An arginine projects from one helix of Protein C10, placing a positive charge right beside a surface rich in leucines. This vertebrate protein is our target, and the site spans several of its helices and a proline-rich loop. The binder is an 89-residue helical minibinder.

Target sequence: MASAPAQQPTLTVEQARVVLSEVIQAFSVPENAARMEEARESACNDMGKMLQLVLPVATQIQQEVIKAYGFNNEGEGVLKFARLVKMYETQDPEIAAMSVKLKSLLLPPLSTPPIGSGIPTS

Starting binder: SPMAELERFMREMVLRPQILSDLFNPDYNARSERRFRRKLRRVARRARREVREGRLSLEEGKREVIRMLLRLLAEVMPDYREALLAKAQ

Predicted complex (target, then binder):
Amino acid sequence: MASAPAQQPTLTVEQARVVLSEVIQAFSVPENAARMEEARESACNDMGKMLQLVLPVATQIQQEVIKAYGFNNEGEGVLKFARLVKMYETQDPEIAAMSVKLKSLLLPPLSTPPIGSGIPTS
Amino acid sequence: SPMAELERFMREMVLRPQILSDLFNPDYNARSERRFRRKLRRVARRARREVREGRLSLEEGKREVIRMLLRLLAEVMPDYREALLAKAQ
């Protein structure tokens, strides 16, 4: 461990990149992907239901990964991790790209039409 | 107890909007974060009061919290504003 200033118990940008990559990969684990798909189907694009049904599953998936890296305090750990990502995304293009991916896993991108709205592919 | 359950619910529900705000707010900064946190505290305080004084049942209080949180999120997640407000009825 480097003798960096003890300003915060945070990860370096390199460590944050590794953890964020692992979080994204965890959403692809078949059991987790099935849980997210089921939650999204139950929420039916209702934002209130997404907050109640989808986000808890997504938070649990994130929590299981990040607790190994010192983010142990349930939802507080997930919030602390989100702030770390937000801090680094302005200075690291790779983290910025992964942040976009993480956001799309949490909520569908509504700047593009929702699934089933019928984007004409032409 | 109902109030203990409501406190547990609000503790979890307050963190979820903060996570979303921190990730999705294009204008995220210390000022906007403090303003959002202050508004979250007001939602929690109002819901606690309404359930404690019997004007809302526990379940009605939970629904009111969700409705108010959706309105707060609409202020900081512009790409989702219409979807958020559609269910804040």

All structures and binding outcomes here come from computation, and none has been measured.

At the start, binder helix 1 lies across the site, touching target residues that include L51, L55, L79, L107 and that arginine, R83. Binder helices 3 and 4 and the loop between them meet the target around M47 and L107 to L110. Each round mutates the incumbent, meaning the best design so far, and is judged against it. Mutations are always in the binder.

## Round 1: positions 20 and 24

L20->V/F24->W ranks lower than the incumbent. Both positions are in helix 1. Leucine 20 touches target L55 and L107, whereas the shorter valine reaches only L55. Tryptophan 24 keeps the phenylalanine's contacts with target K103 and L107 and adds L106. The valine may leave a gap, or the tryptophan may be too bulky, but the pair does not separate these possibilities. Neither mutation is kept.

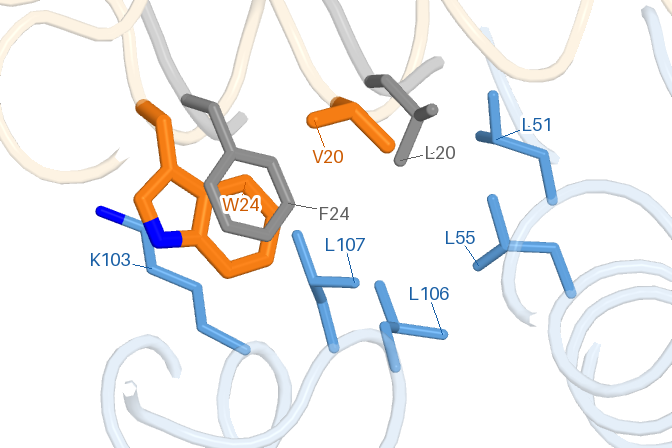
L20->V/F24->W near target L51, L55, K103, L106 and L107, with old side chains in gray, new ones in orange and target residues in blue. Only one of the repeated predictions is pictured each time, with dashes for its possible hydrogen bonds; only those that persist from model to model count as bonds in the text.

## Round 2: positions 13 and 80

M13->F/Y80->M is predicted to weaken binding greatly, and is discarded. In helix 1, phenylalanine 13 retains target L51 and adds Q52. In the binder's loop, Y80 rests against target M47, L107, P108 and L110 and hydrogen-bonds to the backbone of L107 and P108. Methionine preserves only the packing against L107. That loss is the likelier cause, although position 13 may contribute.

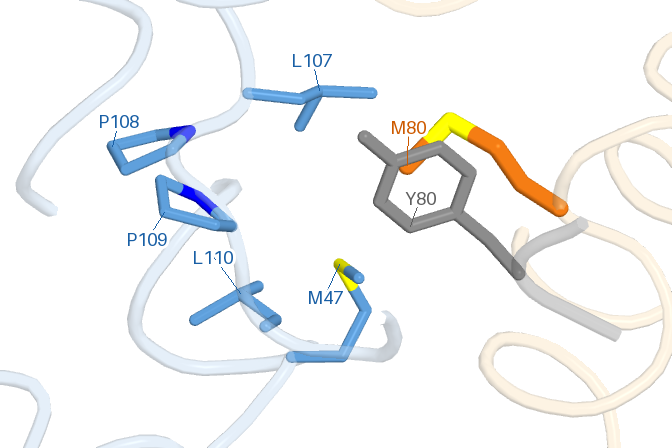
Y80->M beside target M47 and L107 to L110.

## Round 3: position 80

Y80->I scores below the incumbent, which stays in place. Like methionine, isoleucine touches only target L107, giving up the tyrosine's other packing and its hydrogen bonds. Binder L70 gains a contact with target L51, but this does not compensate. Hydrophobicity alone seems insufficient at position 80, perhaps because an aliphatic chain covers less of the target loop than a ring does.

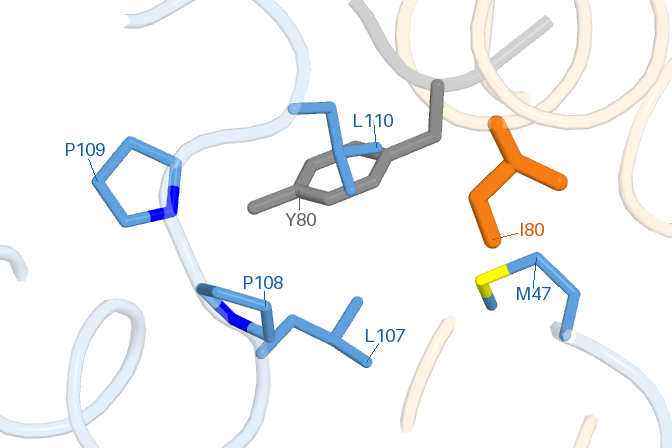
Y80->I with target M47, L107, P108, P109 and L110.

## Round 4: positions 18 and 20

With Q18->I/L20->Y, predicted affinity decreases sharply, and the pair is dropped. Isoleucine 18 sits against target L79, as the glutamine does. Further along helix 1, tyrosine 20 keeps target L55 but loses L107, and binder Y80 loses its hydrogen bond to the L107 backbone. A large ring with a polar hydroxyl may fit poorly between the target's leucines, though the effect of position 18 is not isolated.

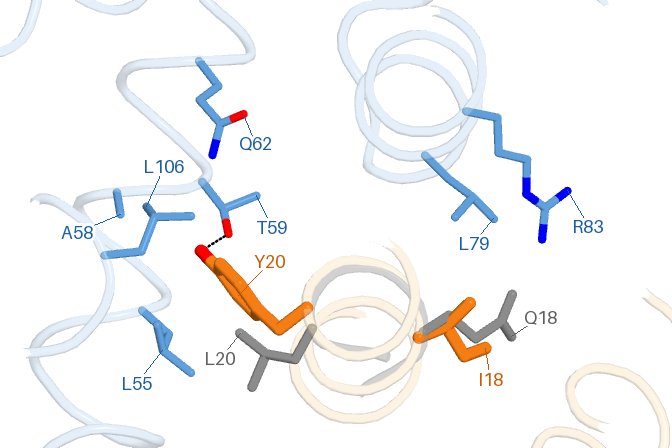
Q18->I/L20->Y among target residues including L55, T59, L79, R83 and L106.

## Round 5: position 25

N25->F ranks far lower and is not carried forward. This loop residue, just after helix 1, has a backbone hydrogen bond to target K86 with either side chain. The differences appear elsewhere: binder Y80 loses its hydrogen bonds to target L107 and P108, binder L70 leaves target G48, and binder K87 picks up target M47.

The local contacts do not explain the result. Asparagine often supports turns at the ends of helices, so one possibility is that replacing it alters the loop and shifts the whole binder.

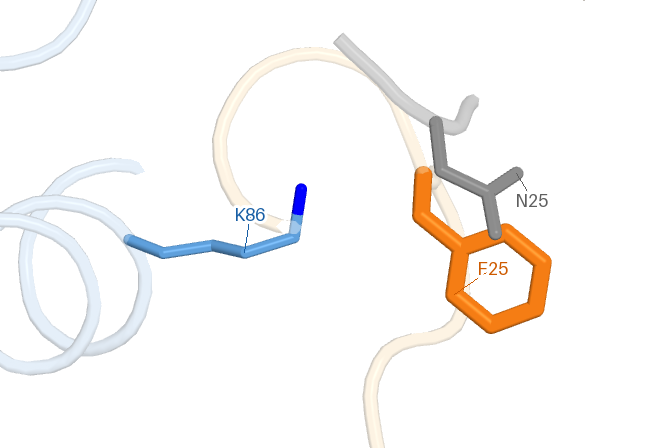
N25->F next to target K86.

## Round 6: position 20

L20->F scores far below the incumbent. Phenylalanine keeps the leucine's contacts with target L55 and L107 and extends to L51 and L106, while binder D22 gains a backbone hydrogen bond to target K86. Touching more of the target is therefore no guarantee of a higher rank. Valine, tyrosine and phenylalanine all appear in lower-ranked designs, with only the last tested alone, which suggests a space that suits leucine's size and shape. L20 stays.

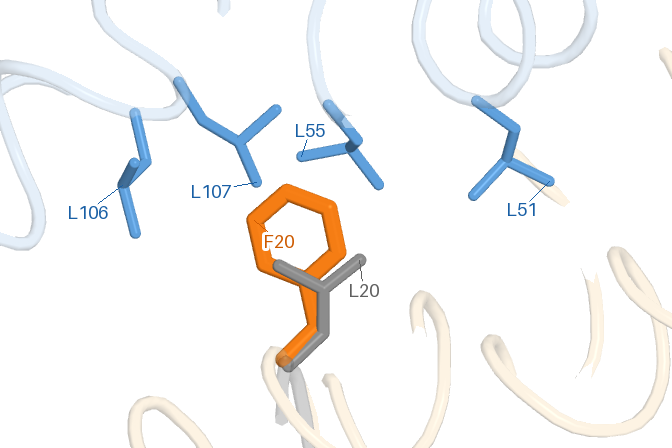
L20->F amid target L51, L55, L106 and L107.

## Round 7: position 80

Y80->W leaves predicted affinity about unchanged, so the incumbent keeps its tyrosine. Tryptophan lies against target L107 and L110, without the tyrosine's hydrogen bonds or its contacts with M47 and P108. Binder R16 also gains target L51.

Compare isoleucine, which likewise lacks the hydrogen bonds but ranks lower. The inference is that a broad aromatic face reaching both target leucines matters here, and that the hydrogen bonds are not indispensable.

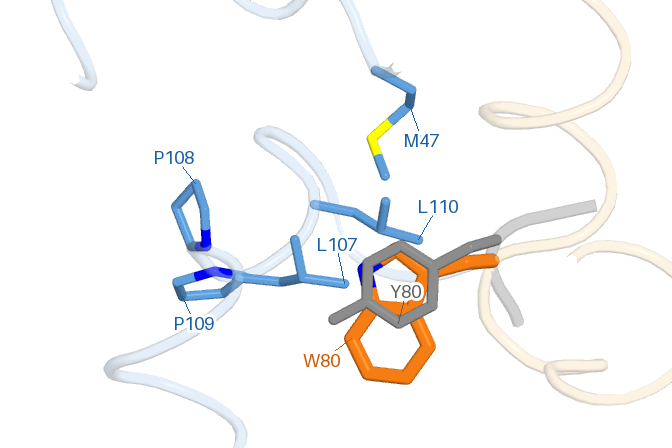
Y80->W alongside target M47 and the loop from L107 to L110.

## Round 8: position 22

D22->V is predicted to strengthen binding greatly. The aspartate, in helix 1, touches target R83 and forms a salt bridge with it. Valine gives up the bridge and nestles against target A82, R83 and K86.

Arginine and lysine carry their charges at the ends of long hydrocarbon stems, and next to an alanine those stems can form a nonpolar patch. Valine plausibly covers that patch without the cost of stripping water from a carboxylate. This variant becomes the incumbent, and V22 is carried forward.

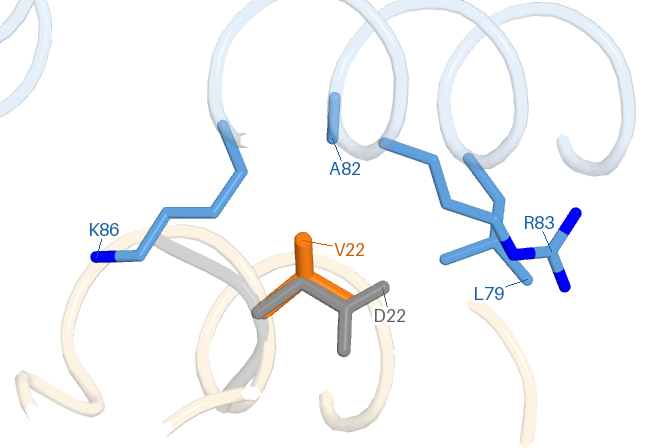
D22->V with target L79, A82, R83 and K86.

## Round 9: positions 9 and 22

F9->M/V22->F ranks far lower than the new incumbent. In helix 1, F9 only grazes target Q52, and methionine makes no lasting contact. Phenylalanine 22 keeps target A82 and R83 and reaches L79. It has a backbone hydrogen bond to target K86 but no longer packs against that residue. Its binder neighbour L23 loses target A82 and its own backbone hydrogen bond to K86. The ring may be crowding this end of the helix, although a cost at position 9 cannot be excluded. F9 and V22 remain.

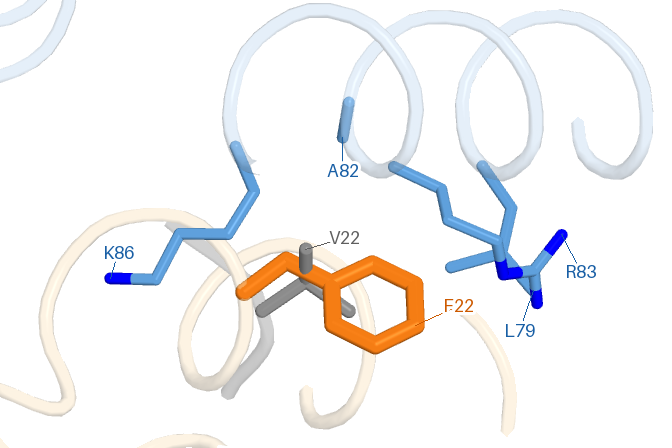
V22->F beside target L79, A82, R83 and K86.

## Round 10: position 24

Predicted affinity decreases with F24->I, and the mutation is set aside. Isoleucine touches the same target residues as phenylalanine, K103 and L107, but the surroundings adjust. Binder L23 exchanges its packing against target K103 for a backbone hydrogen bond and gains target L102. Binder M77 gains target L107, while binder A83 loses target M47. These exchanges give no clear explanation. Isoleucine branches close to the backbone, which may suit this last turn of helix 1 poorly.

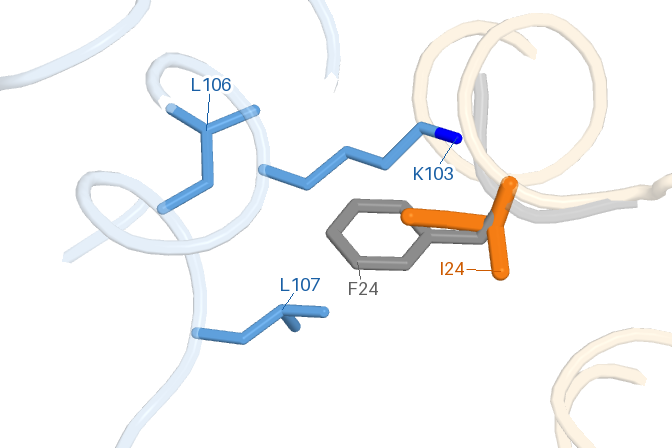
F24->I near target K103, L106 and L107.

## Round 11: positions 66 and 70

I66->S/L70->W scores below the incumbent and is dropped. Both residues belong to helix 3. Isoleucine 66 covers target G48 and Q52, whereas serine has no stable contact. Tryptophan 70 retains target G48 and L51 but loses M47. Binder L15, L73 and L84 also part from target E76, L51 and M47, respectively. A glycine lets a neighbouring helix approach closely, so shrinking one side chain and enlarging another over target G48 may spoil a snug fit.

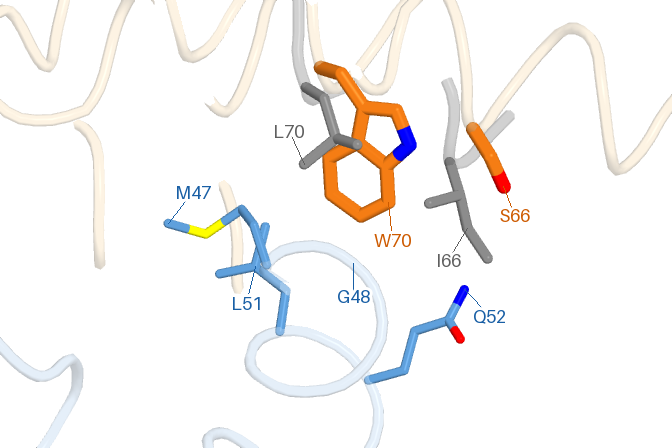
I66->S/L70->W facing target M47, G48, L51 and Q52.

## Round 12: positions 26 and 66

P26->E/I66->N is predicted to weaken binding, so the incumbent stands. The loop residue P26 just brushes target K86, and glutamate makes no consistent contact. Asparagine 66 trades the isoleucine's packing against target G48 and Q52 for a faint touch on Q52. As with serine, a polar residue at 66 accompanies a lower rank, hinting that hydrophobic bulk helps there. Removing the proline could also loosen the binder's loop.

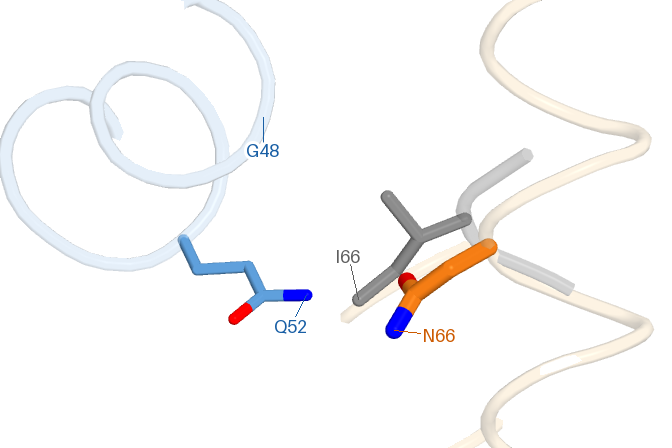
I66->N opposite target G48 and Q52.

## Round 13: positions 28 and 79

Y28->R/D79->R ranks about level with the incumbent and is not adopted. Both positions are in loops. Tyrosine 28 leans on target K86, while arginine loses that contact and brings its charge near the similarly charged target R83. Binder N25 loses its backbone hydrogen bond to K86 as well. Position 79 stays peripheral, skimming target L110 before the mutation and L110 and S111 afterwards. Either these edges are tolerant or the mutations offset each other.

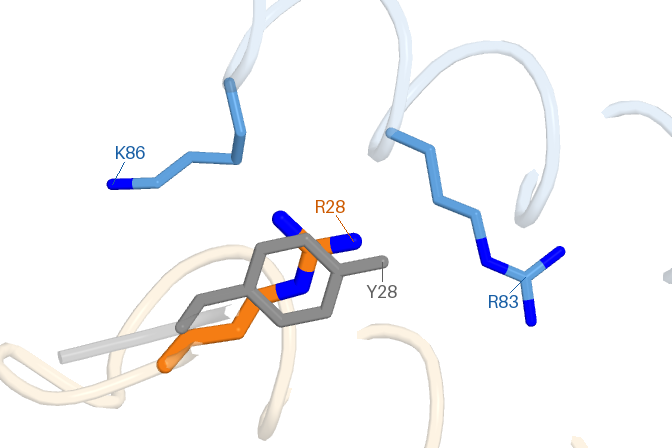
Y28->R near target R83 and K86.

## Round 14: position 33

E33->Y makes no appreciable difference to predicted binding, and E33 is retained. This glutamate in helix 2 touches target R83 and forms a salt bridge with it, whereas tyrosine packs against target L79 and R83. Binder Y28 gains a hydrogen bond to R83, and binder R37 no longer holds its positive charge close to that arginine. These changes may balance the lost bridge, or the exposed bridge may be worth little to begin with.

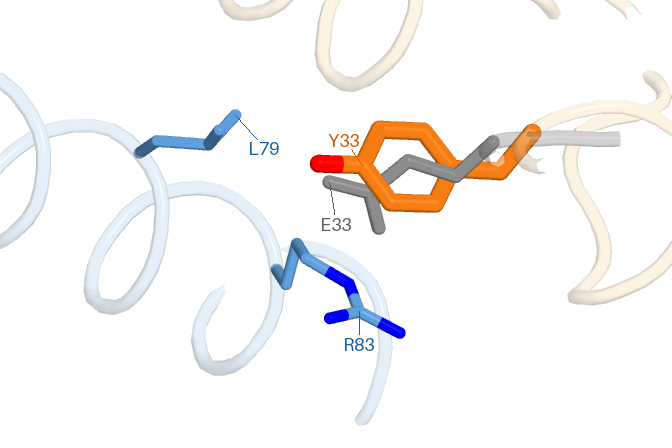
E33->Y beside target L79 and R83.

## Round 15: positions 16 and 87

R16->Y/K87->S scores above the incumbent. In helix 1, tyrosine keeps the arginine's contacts with target L55 and P56 and adds T59. In helix 4, the lysine's packing and salt bridge with target D46 give way to a serine that hydrogen-bonds to D46 and to the backbone of target M47, while also touching M47.

Aromatic rings often sit well against proline, and a small hydroxyl-bearing residue can get close to a backbone. Either could account for the gain, so neither takes the credit alone. Both join V22 in the new incumbent.

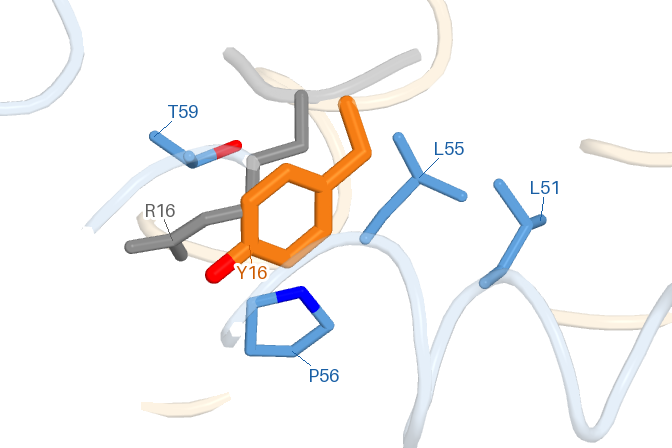
R16->Y with target L51, L55, P56 and T59.

## Round 16: position 24

F24->L scores about the same as the incumbent, which keeps F24. Leucine preserves the contacts with target K103 and L107. Binder L23 swaps packing against K103 for a backbone hydrogen bond, and binder M77 and Y80 gain target L107 and M47, respectively. Binder V22 loses a backbone hydrogen bond to target K86, and binder S87 loses its bond to the M47 backbone. An aromatic ring appears unnecessary here, and the contrast with isoleucine, an isomer of leucine, points to shape.

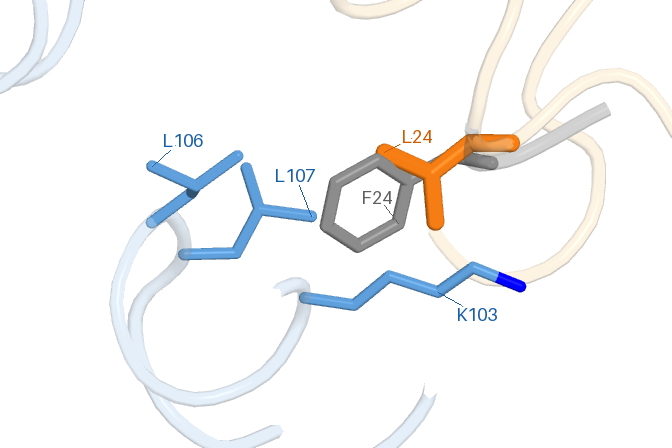
F24->L against target K103, L106 and L107.

## Round 17: positions 9 and 24

F9->L/F24->I ranks lower and is not kept. Leucine 9 loses the phenylalanine's marginal contact with target Q52, and isoleucine 24 still touches target K103 and L107. Binder L23, M77 and Y80 make the same gains as in the previous round, but binder L20 loses target L107 and binder S87 loses its bond to the backbone of target M47. Since F24->I alone also ranks lower, it probably accounts for at least part of this result.

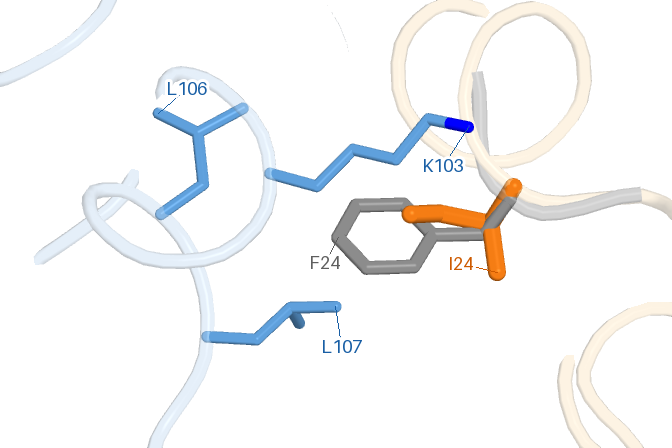
F24->I with target K103, L106 and L107.

## The final design and what the target wants

The best design overall is the incumbent from round 15. It carries R16->Y/D22->V/K87->S, ranks far higher than the start, and has a confidently predicted interface.

Final binder: SPMAELERFMREMVLYPQILSVLFNPDYNARSERRFRRKLRRVARRARREVREGRLSLEEGKREVIRMLLRLLAEVMPDYREALLASAQ

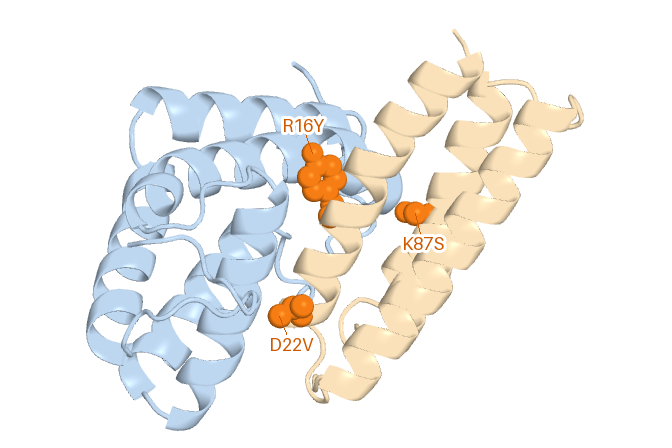
The whole final complex, with the target in pale blue, the binder in pale orange and the side chains of R16->Y/D22->V/K87->S as orange spheres.

The predictions favor a binder whose helix 1 presents hydrophobic side chains of closely matched size. At position 22, against target A82, R83 and K86, they prefer compact valine to a salt-bridging aspartate. Position 20 does best with leucine between target L55 and L107, and position 24 takes phenylalanine or leucine against target K103 and L107.

Elsewhere on the binder, they favor tyrosine or tryptophan at 80 over the target's loop, and asparagine at 25. Evidence from paired mutations supports tyrosine at 16 together with serine at 87, and keeping isoleucine at 66 and leucine at 70 over target G48. Binder position 33 accepts glutamate or tyrosine, and positions 28 and 79 tolerate a joint change to arginine.

The predictions disfavor phenylalanine at 20 or 25 and isoleucine at 24 or 80. Less certainly, because they appear only in pairs, the choices to avoid also include valine or tyrosine at 20, a bulky ring at 22, tryptophan at 24 or 70, a small polar residue at 66 and methionine at 80.